# Design review: a minibinder against a Streptomyces glyoxalase

Target, a glyoxalase from Streptomyces alboflavus (possibly a single domain): MSILKTYARLYADSVEQSLPLLQQLTGSDEPDFRFTDGEVQLVGIGDFLLFAGPPEERAKHMHGSATVVVADLDDLTETLLAAGAVITEAATPAPTGRYLYARHAGGPEVEYVEWTPELVRRVVPR

Starting binder, 85 residues: SKELDREEIIRLAQEILEKGKPAKGGRELYKLVEENDVSVEEIVEELHKIDPKRDPEYAKRQLSQVLEFYKYFEEKEERKKKKKQ

Predicted structure:
């Protein structure tokens, strides 16, 4: 159970409007990844995960307080359940690997992601 | 061969759509799809023949996301190569 990276989640109207400032703030020329889910673009840059699209569509992603990349979702799940958390969305494939959502005891809901080995190699420093 | 490539495309697509597993093989799927000029719609049709209970809209959405994701990786790599030339 190792946390590899934590994202601050941002919600915006468009990538075009938001990305230049994020590039400045993070010092990153290009996102680590980007892809589209319906009308929402997901963009990883620095420690930000940007969800950009129409308000009603991006709102579907706003229930998660954070996105936390871990080495092993099965180990993480064992830890979460032992601590009294509830899996609210079971492990599901995504281009980055697989993700789940869990609600911690006390109320926060968090997205946990296990990345593919390739994405880990590209993004996580040695 | 093209027939073996198409069989591998279908195999990789099935693995990617399996719930609870990491989305492995997406980059290889992207490369084969580009080399063989196969559409997502063609892949989804073949998957439906194999498993008629599979939701074709879910399959289309997931495969399209994976292909878009790896297209970005490949384009980024090509920009790097052009800077070195």
């Amino acid at each position: 159970m190792s946390i590899l990276k934590t994202y601050a989640r941002l919600y915006a109207d468009s990538v075009e409007q938001s990305l230049p400032l994020l590039q400045q703030l993070t010092g990153s020329d290009e996102p680590d990844f980007r892809f589209t889910d319906g009308e929402v673009q997901l963009v990883g840059i620095g420690d930000f995960l940007l969800f950009a699209g129409p308000p009603e569509e991006r709102a579907k992603h706003m229930h998660g307080s954070a996105t936390v990349v871990v080495a092993d979702l099965d180990d993480l799940t064992e830890t979460l359940l032992a601590a009294g958390a509830v899996i609210t969305e079971a492990a599901t494939p995504a281009p980055t690997g697989r993700y789940l959502y869990a609600r911690h005891a006390g109320g926060p809901e968090v997205e946990y992601v296990e990345w593919t080995p390739e994405l880990v190699r590209r993004v996580v420093p040695r | 061969s093209k027939e073996l490539d198409r069989e591998e495309i279908i195999r990789l697509a099935q693995e990617i759509l399996e719930k609870g597993k990491p989305a492995k093989g997406g980059r290889e799927l992207y490369k084969l799809v580009e080399e063989n000029d196969v559409s997502v719609e063609e892949i989804v049709e073949e998957l439906h023949k194999i498993d008629p209970k599979r939701d074709p809209e879910y399959a289309k959405r997931q495969l399209s996301q994976v292909l878009e994701f790896y297209k970005y990786f490949e384009e980024k790599e090509e920009r790097k190569k052009k800077k070195k030339q």

The site on the target spans a strand from Asp32 to Asp37 with the loop before it, a second loop from Thr92 to Gly97, and a helix from Pro117 to Arg122. The binder lays its helix 4 across this surface, with the loop after helix 1 and the start of helix 2 alongside.

All structures and outcomes here come from computation, and none is measured in an assay. Each round is compared with the template, meaning the best design so far.

## The surface around target Phe33 and Phe35

Round 1 introduces Y72R, and with it the binder is predicted to fall far behind the template. Binder Tyr72 lies against target Pro31, Phe33 and Arg34 and hydrogen-bonds to the Pro31 backbone. The variant has no reliable pose. Arginine probably cannot replace the ring's broad packing surface, and it brings positive charge near Arg34.

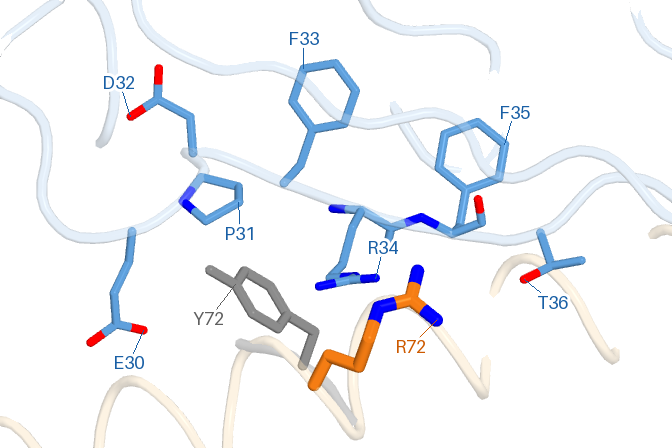
Y72R beside target Pro31, Phe33 and Arg34, with the old side chain gray, the new one orange and target residues blue. In every panel, a dashed line is a polar contact in that particular model; the discussion ignores those that don't recur across predictions.

Round 2 tests E68K+F69G, and predicted affinity drops sharply. Binder Glu68 rests on target Phe35 and Thr36 and hydrogen-bonds to the latter, while Phe69 fills a largely nonpolar patch of Phe33, Phe35, Pro95, Thr96 and Leu119. No convincing complex emerges. Either the charge reversal or the lost ring could be responsible.

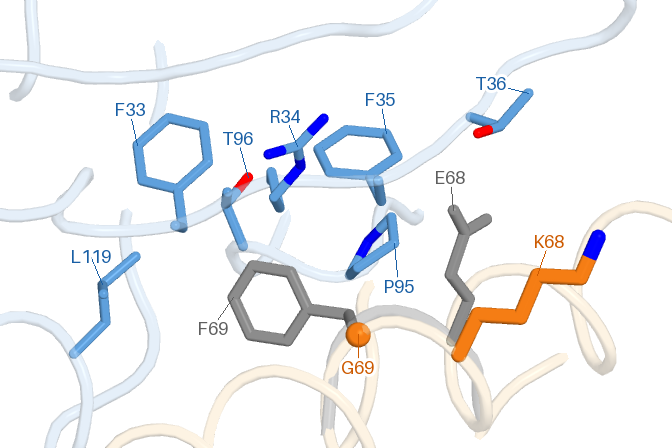
E68K+F69G beside target Phe33, Phe35, Thr36 and Pro95.

Round 3 brings P22I+F69A, and modelled affinity worsens greatly. Binder Pro22, in the loop, leans on target Arg98 in the template, but the variant cannot be placed with confidence. Alanine suits a helix, yet its methyl group would leave most of the Phe69 patch uncovered. The loop mutation may also contribute.

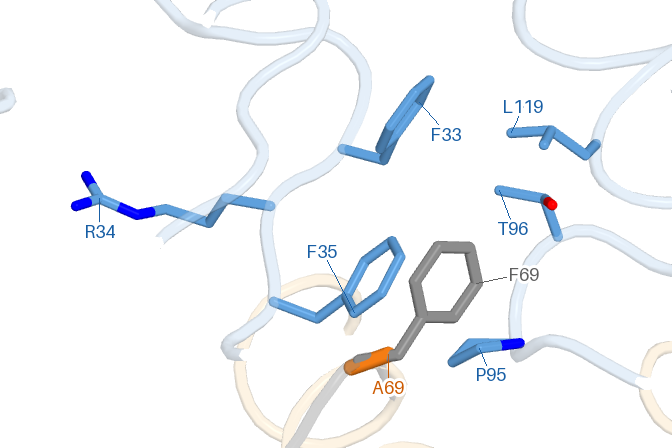
F69A beside target Phe33, Phe35, Pro95 and Leu119.

In round 4, F69N alone sends predicted affinity far below the template's, again without a dependable pose. This isolates binder position 69. A small polar amide is presumably a poor partner for the target's rings and leucine, and losing Phe69 could be enough to explain the previous two rounds.

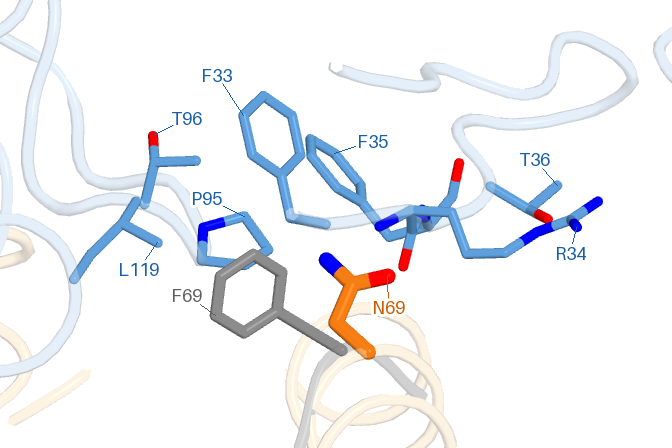
F69N beside target Phe33, Phe35, Pro95, Thr96 and Leu119.

The round 5 variant, E18V+Y58H+Y72W, is expected to bind much worse. Binder Glu18 in helix 1 and Tyr58 in helix 4 only graze target Pro93, so suspicion falls on tryptophan, which may be too bulky for Tyr72's place. With three mutations and no trustworthy pose, that remains an inference.

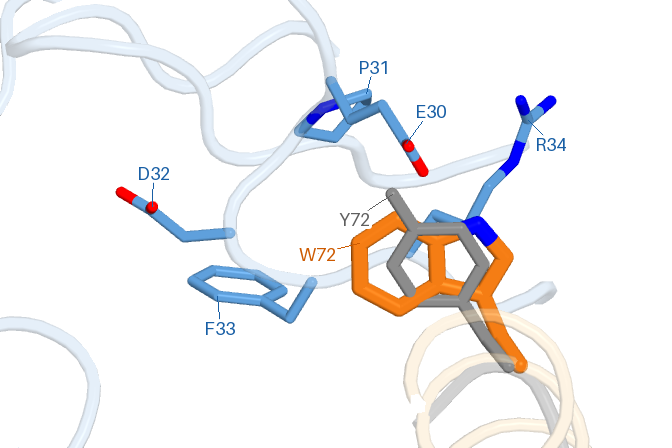
Y72W beside target Pro31, Phe33 and Arg34.

## The binder loop near target Thr116

For E18D+A23D in round 6, the prediction is better binding. Binder Ala23 only brushes target Ala94, Gly97 and Thr116, whereas Asp23 settles against Thr116 and Pro117. Asp18 has no lasting contact. An acid at the start of a target helix is electrostatically favorable, making Asp23 the likelier contributor, though the two are not separated. Both mutations enter the template.

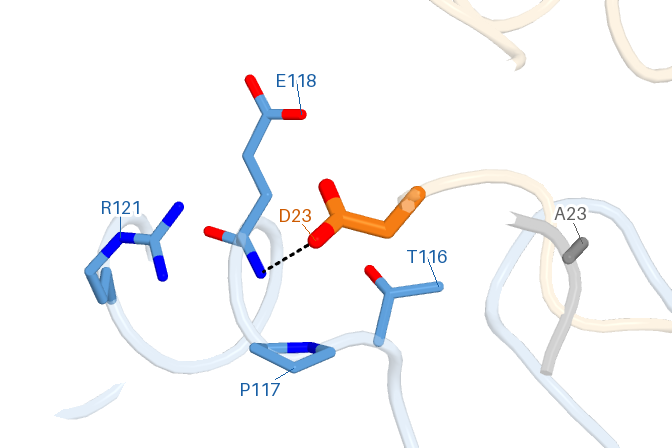
A23D beside target Thr116, Pro117, Glu118 and Arg121.

## Helix 4 along the target strand

Round 7 makes Q65N, which leaves the binder predicted to underperform the template. Binder Gln65 packs between target Phe35 and Pro95 and hydrogen-bonds to Asp37 and the Thr36 backbone. Asn65 keeps Asp37 and Pro95 but loses the other two. Binder Arg61 and Val66 gain some packing, which apparently does not make up for the shorter reach.

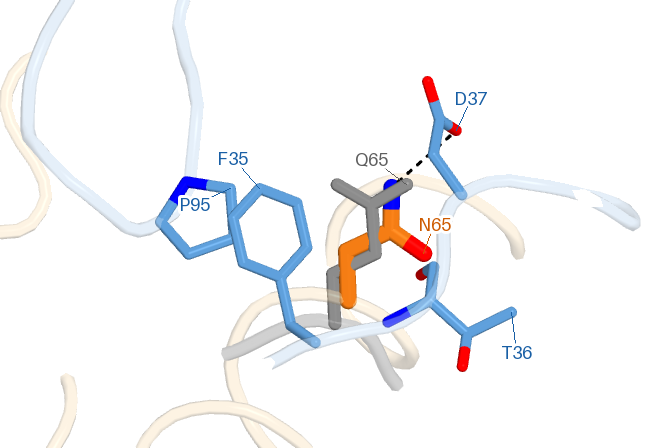
Q65N beside target Phe35, Thr36, Asp37 and Pro95.

Round 8 combines Q65Y+Y72M+K76N, and computed affinity is down steeply, with the pose left uncertain. The mutations replace Gln65's hydrogen-bonding amide, remove the ring at binder position 72 and shorten Lys76, which reaches target Glu30 and the Pro31 backbone. Any of these could matter.

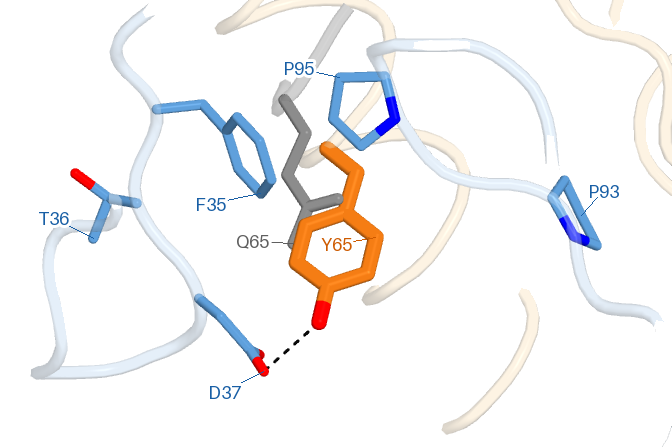
Q65Y beside target Phe35, Thr36, Asp37 and Pro95.

With Q62L+Y72F+R79K in round 9, predicted affinity improves. Binder Leu62 packs against target Pro93 and Ala94, a nonpolar pair that glutamine hardly reaches. Phe72 keeps the tyrosine's packing without its hydrogen bond, suggesting that the ring matters more than the hydroxyl. Lys79 retains the salt bridge to target Glu30 and adds packing there, while Asp23 slips off Pro117. Credit cannot be divided, and all three mutations join the template.

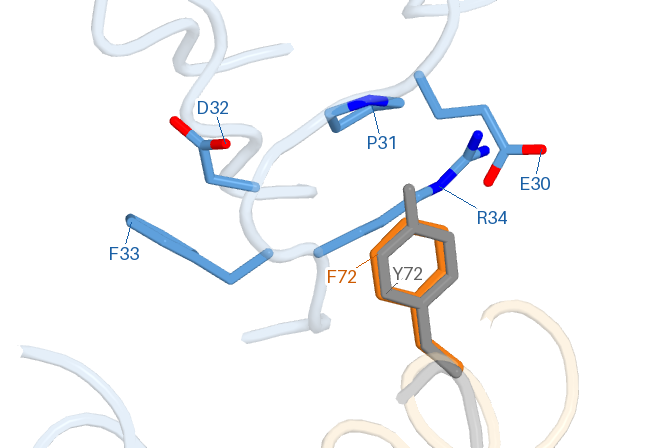
Y72F beside target Pro31, Phe33 and Arg34.

Round 10 tries Y70V, and modelled affinity decreases relative to the template. Binder Tyr70 makes only glancing contact with target Glu118, and valine makes no steady contact. Gln65 and Phe73 even gain interactions, so the contacts do not explain the decline. Valine's weaker preference for helices is one possibility.

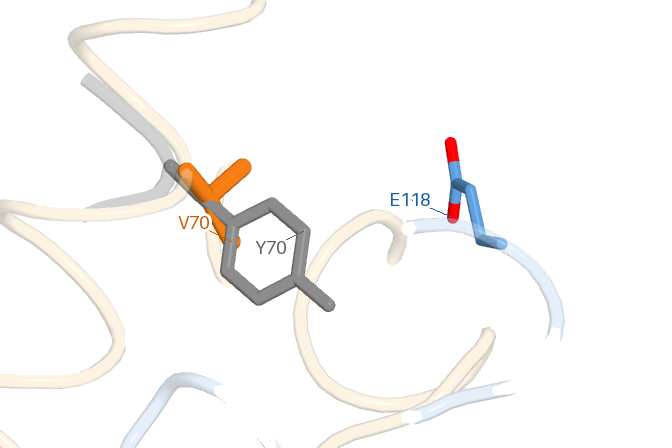
Y70V beside target Glu118.

The Y58Q+Q65Y+F72Y variant of round 11 is predicted to bind far worse and has no well-defined pose. Binder position 58 is peripheral, and Tyr72 is compatible with the starting complex. That points to Q65Y, shared with round 8, whose ring may crowd the space between target Phe35 and Pro95. It is not tested alone here either.

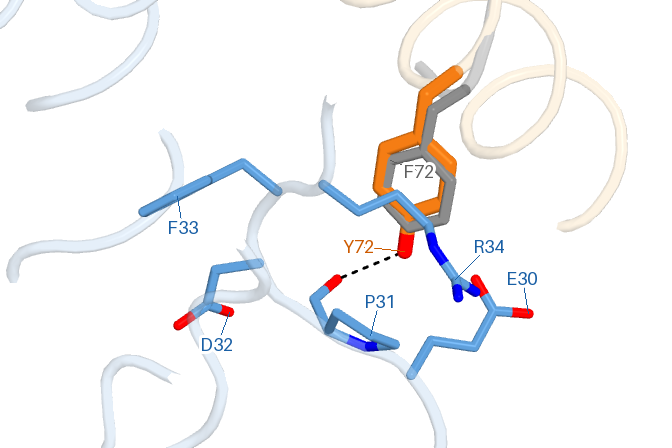
F72Y beside target Pro31, Phe33 and Arg34.

## Helix 4 near target Leu119 and Arg122

For P22S+F69P+F73P in round 12, the computed verdict is much weaker binding. The variant loses the central Phe69 ring and the Phe73 ring that rests on target Leu119 and Arg122, and it replaces Pro22, which now lies on Pro95. No credible pose results. Two prolines probably also disrupt helix 4, since proline lacks the backbone NH that a helix needs.

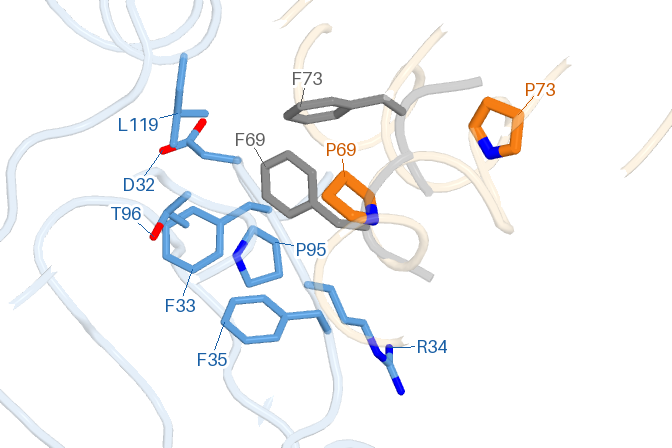
F69P+F73P beside target Phe33, Phe35, Pro95 and Leu119.

Round 13 carries Y58H+F73Y, and the binder is expected to track the template closely. Binder His58 gives up a marginal contact with target Pro93, and Tyr73 keeps Arg122 but leaves Leu119. Binder Tyr70 gains a hydrogen bond to Glu118, while Glu77 loses its salt bridge to Arg122. These shifts may roughly cancel, and the template stays unchanged.

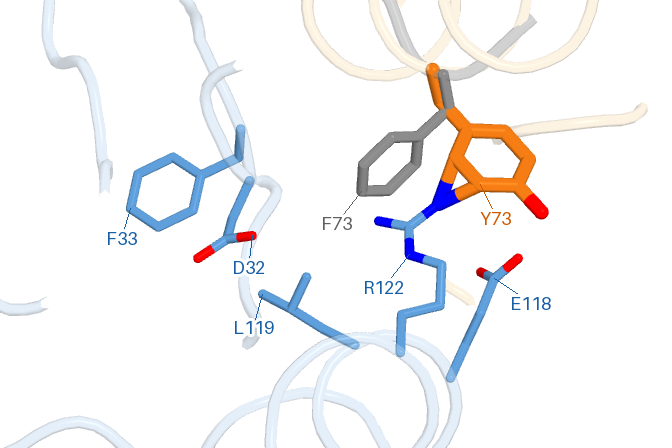
F73Y beside target Phe33, Leu119 and Arg122.

## The target loop from Pro93 to Gly97

Round 14 restores two starting residues with D23A+L62Q, and predicted affinity falls a long way. Binder Ala23 only skims target Thr116, and Gln62 trades packing on Pro93 and Ala94 for a faint touch on Pro93. The binder loop also shifts, with Pro22 leaving Pro95 for Gly97 and Arg98, and Gly20 hydrogen-bonding to Arg98. This supports Asp23 and Leu62 as a pair without ranking them.

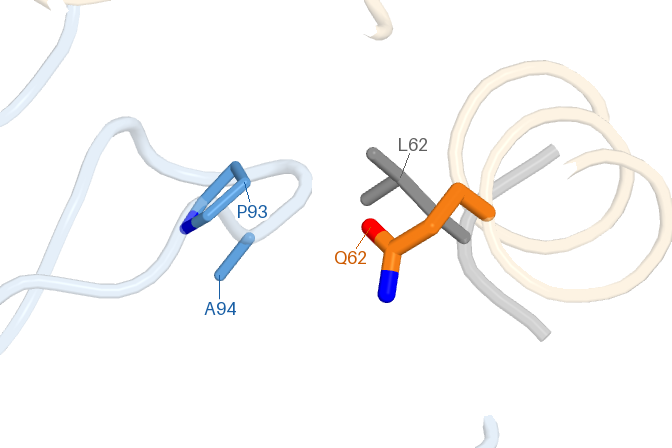
L62Q beside target Pro93 and Ala94.

Round 15 introduces K21P, and computed affinity improves greatly. Binder Lys21 has no stable contact, but Pro21 nestles against target Ala94, Pro95 and Gly97. Although Pro22 leaves Pro95, Asp23 moves from Thr116 to pack on Pro117, hydrogen-bond to the Glu118 backbone and form a salt bridge with Arg121. Proline probably both supplies a compact nonpolar surface and stiffens the loop in a shape that positions Asp23. K21P is carried into the template.

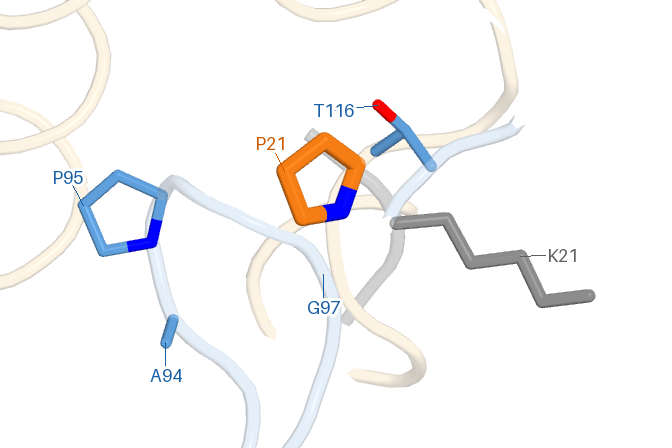
K21P beside target Ala94, Pro95, Gly97 and Thr116.

In round 16, R27A+L62F+F69Y puts predicted affinity far below the template's. Binder Ala27, in helix 2, loses the salt bridge to target Glu118, though it also removes a like charge near Arg122. Phe62 keeps the leucine's partners, while Tyr69 loses Leu119. Binder Pro21 and Val66 shed some packing, and Tyr70 gains a hydrogen bond to Glu118. The lost salt bridge and a hydroxyl in the nonpolar patch are both plausible causes.

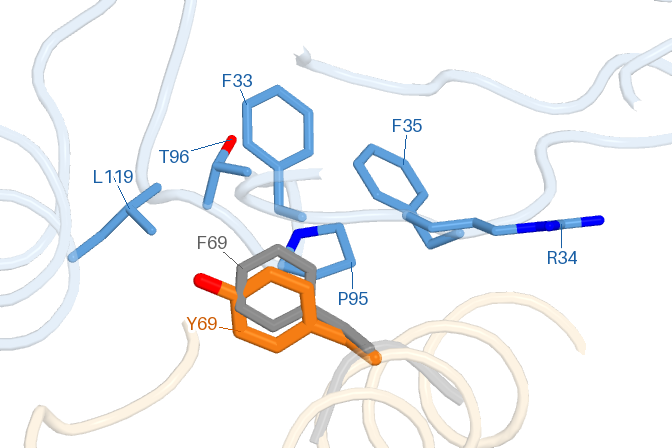
F69Y beside target Phe33, Phe35, Pro95 and Leu119.

The P21A+Y58R variant of round 17 is modelled as binding worse. Binder Ala21 just grazes target Gly97 and Thr116, giving up the proline's snug fit. Arg58 remains as distant from Thr92 and Pro93 as the tyrosine. The decline comes even though binder Lys24 no longer sits close to target Arg121, and it most likely reflects the missing proline.

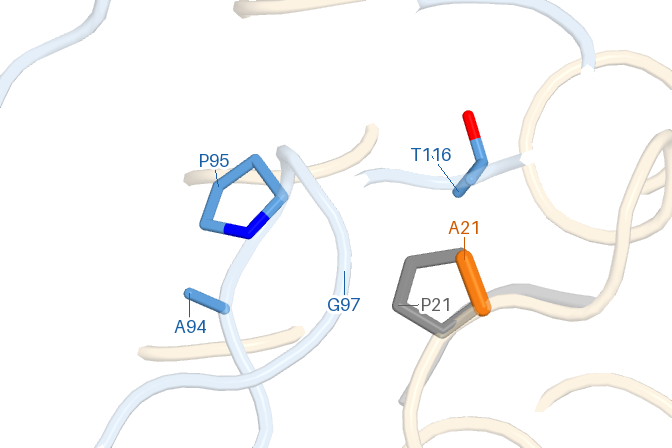
P21A beside target Ala94, Pro95, Gly97 and Thr116.

## The target strand and its polar rim

For E68Y+F72Y+F73D in round 18, the prediction is little difference in binding. Binder Tyr68 loses the hydrogen bonds to target Thr36 but adds packing on Arg34 and a hydrogen bond to Gln41. Tyr72 keeps the ring's contacts and bonds to Glu30. Asp73 exchanges its packing for a salt bridge with Arg122, while Lys76 bonds to the Asp32 backbone but approaches that same arginine. Gains and losses seem to balance, and the template is retained.

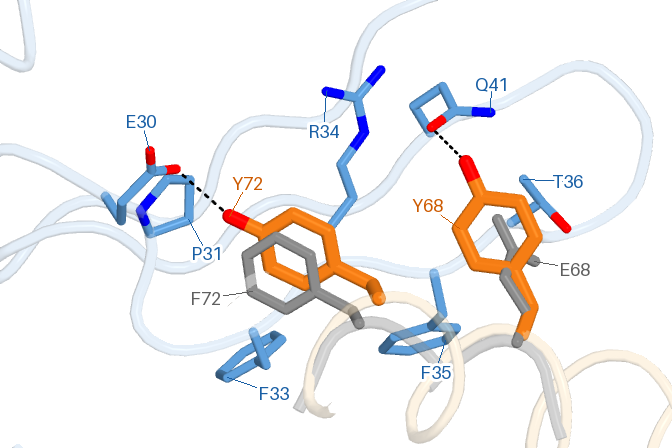
E68Y+F72Y beside target Glu30, Arg34, Phe35, Thr36 and Gln41.

## What this target wants from a binder

The best design is the round 15 template, E18D+K21P+A23D+Q62L+Y72F+R79K. It has a confidently modelled interface and is predicted to bind far better than the start.

Final binder: SKELDREEIIRLAQEILDKGPPDKGGRELYKLVEENDVSVEEIVEELHKIDPKRDPEYAKRLLSQVLEFYKFFEEKEEKKKKKKQ

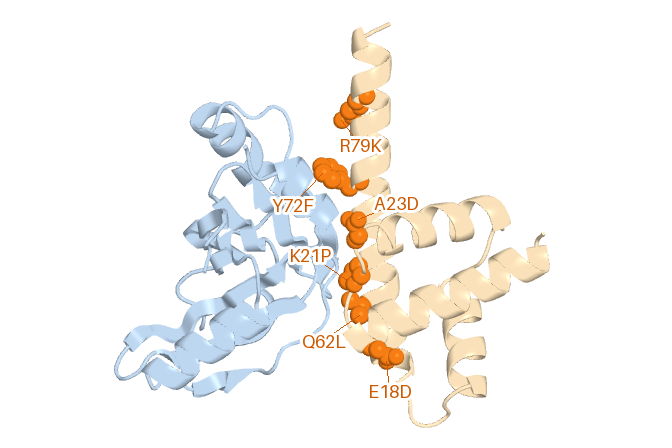
The final complex, with the target pale blue, the binder pale orange and side chains that differ from the start as orange spheres.

The predictions favor an aromatic core on binder helix 4: phenylalanine at 69 over target Phe33, Phe35, Pro95 and Leu119, and phenylalanine or tyrosine at 72. Gln65 has the reach to link the target strand with Pro95, and Tyr70 is preferred to valine for reasons that remain unclear.

Around that core, they favor nonpolar residues against the target's Pro93 to Gly97 loop, namely Pro21 and probably Leu62. Asp23 complements the start of the target helix and Arg121. The final model also pairs binder Arg27 with Glu118, Glu77 with Arg122, Lys79 with Glu30 and Lys83 with Asp29, though none of these salt bridges is tested alone. Positions 58, 68 and 73 accept some substitutions in combination, with little predicted change.

The models argue against small or polar residues at 69, arginine at 72 and a shorter amide at 65. Tyrosine at 65 or 69, tryptophan or methionine at 72 and prolines within helix 4 also look best avoided, although that evidence comes only from combined mutations.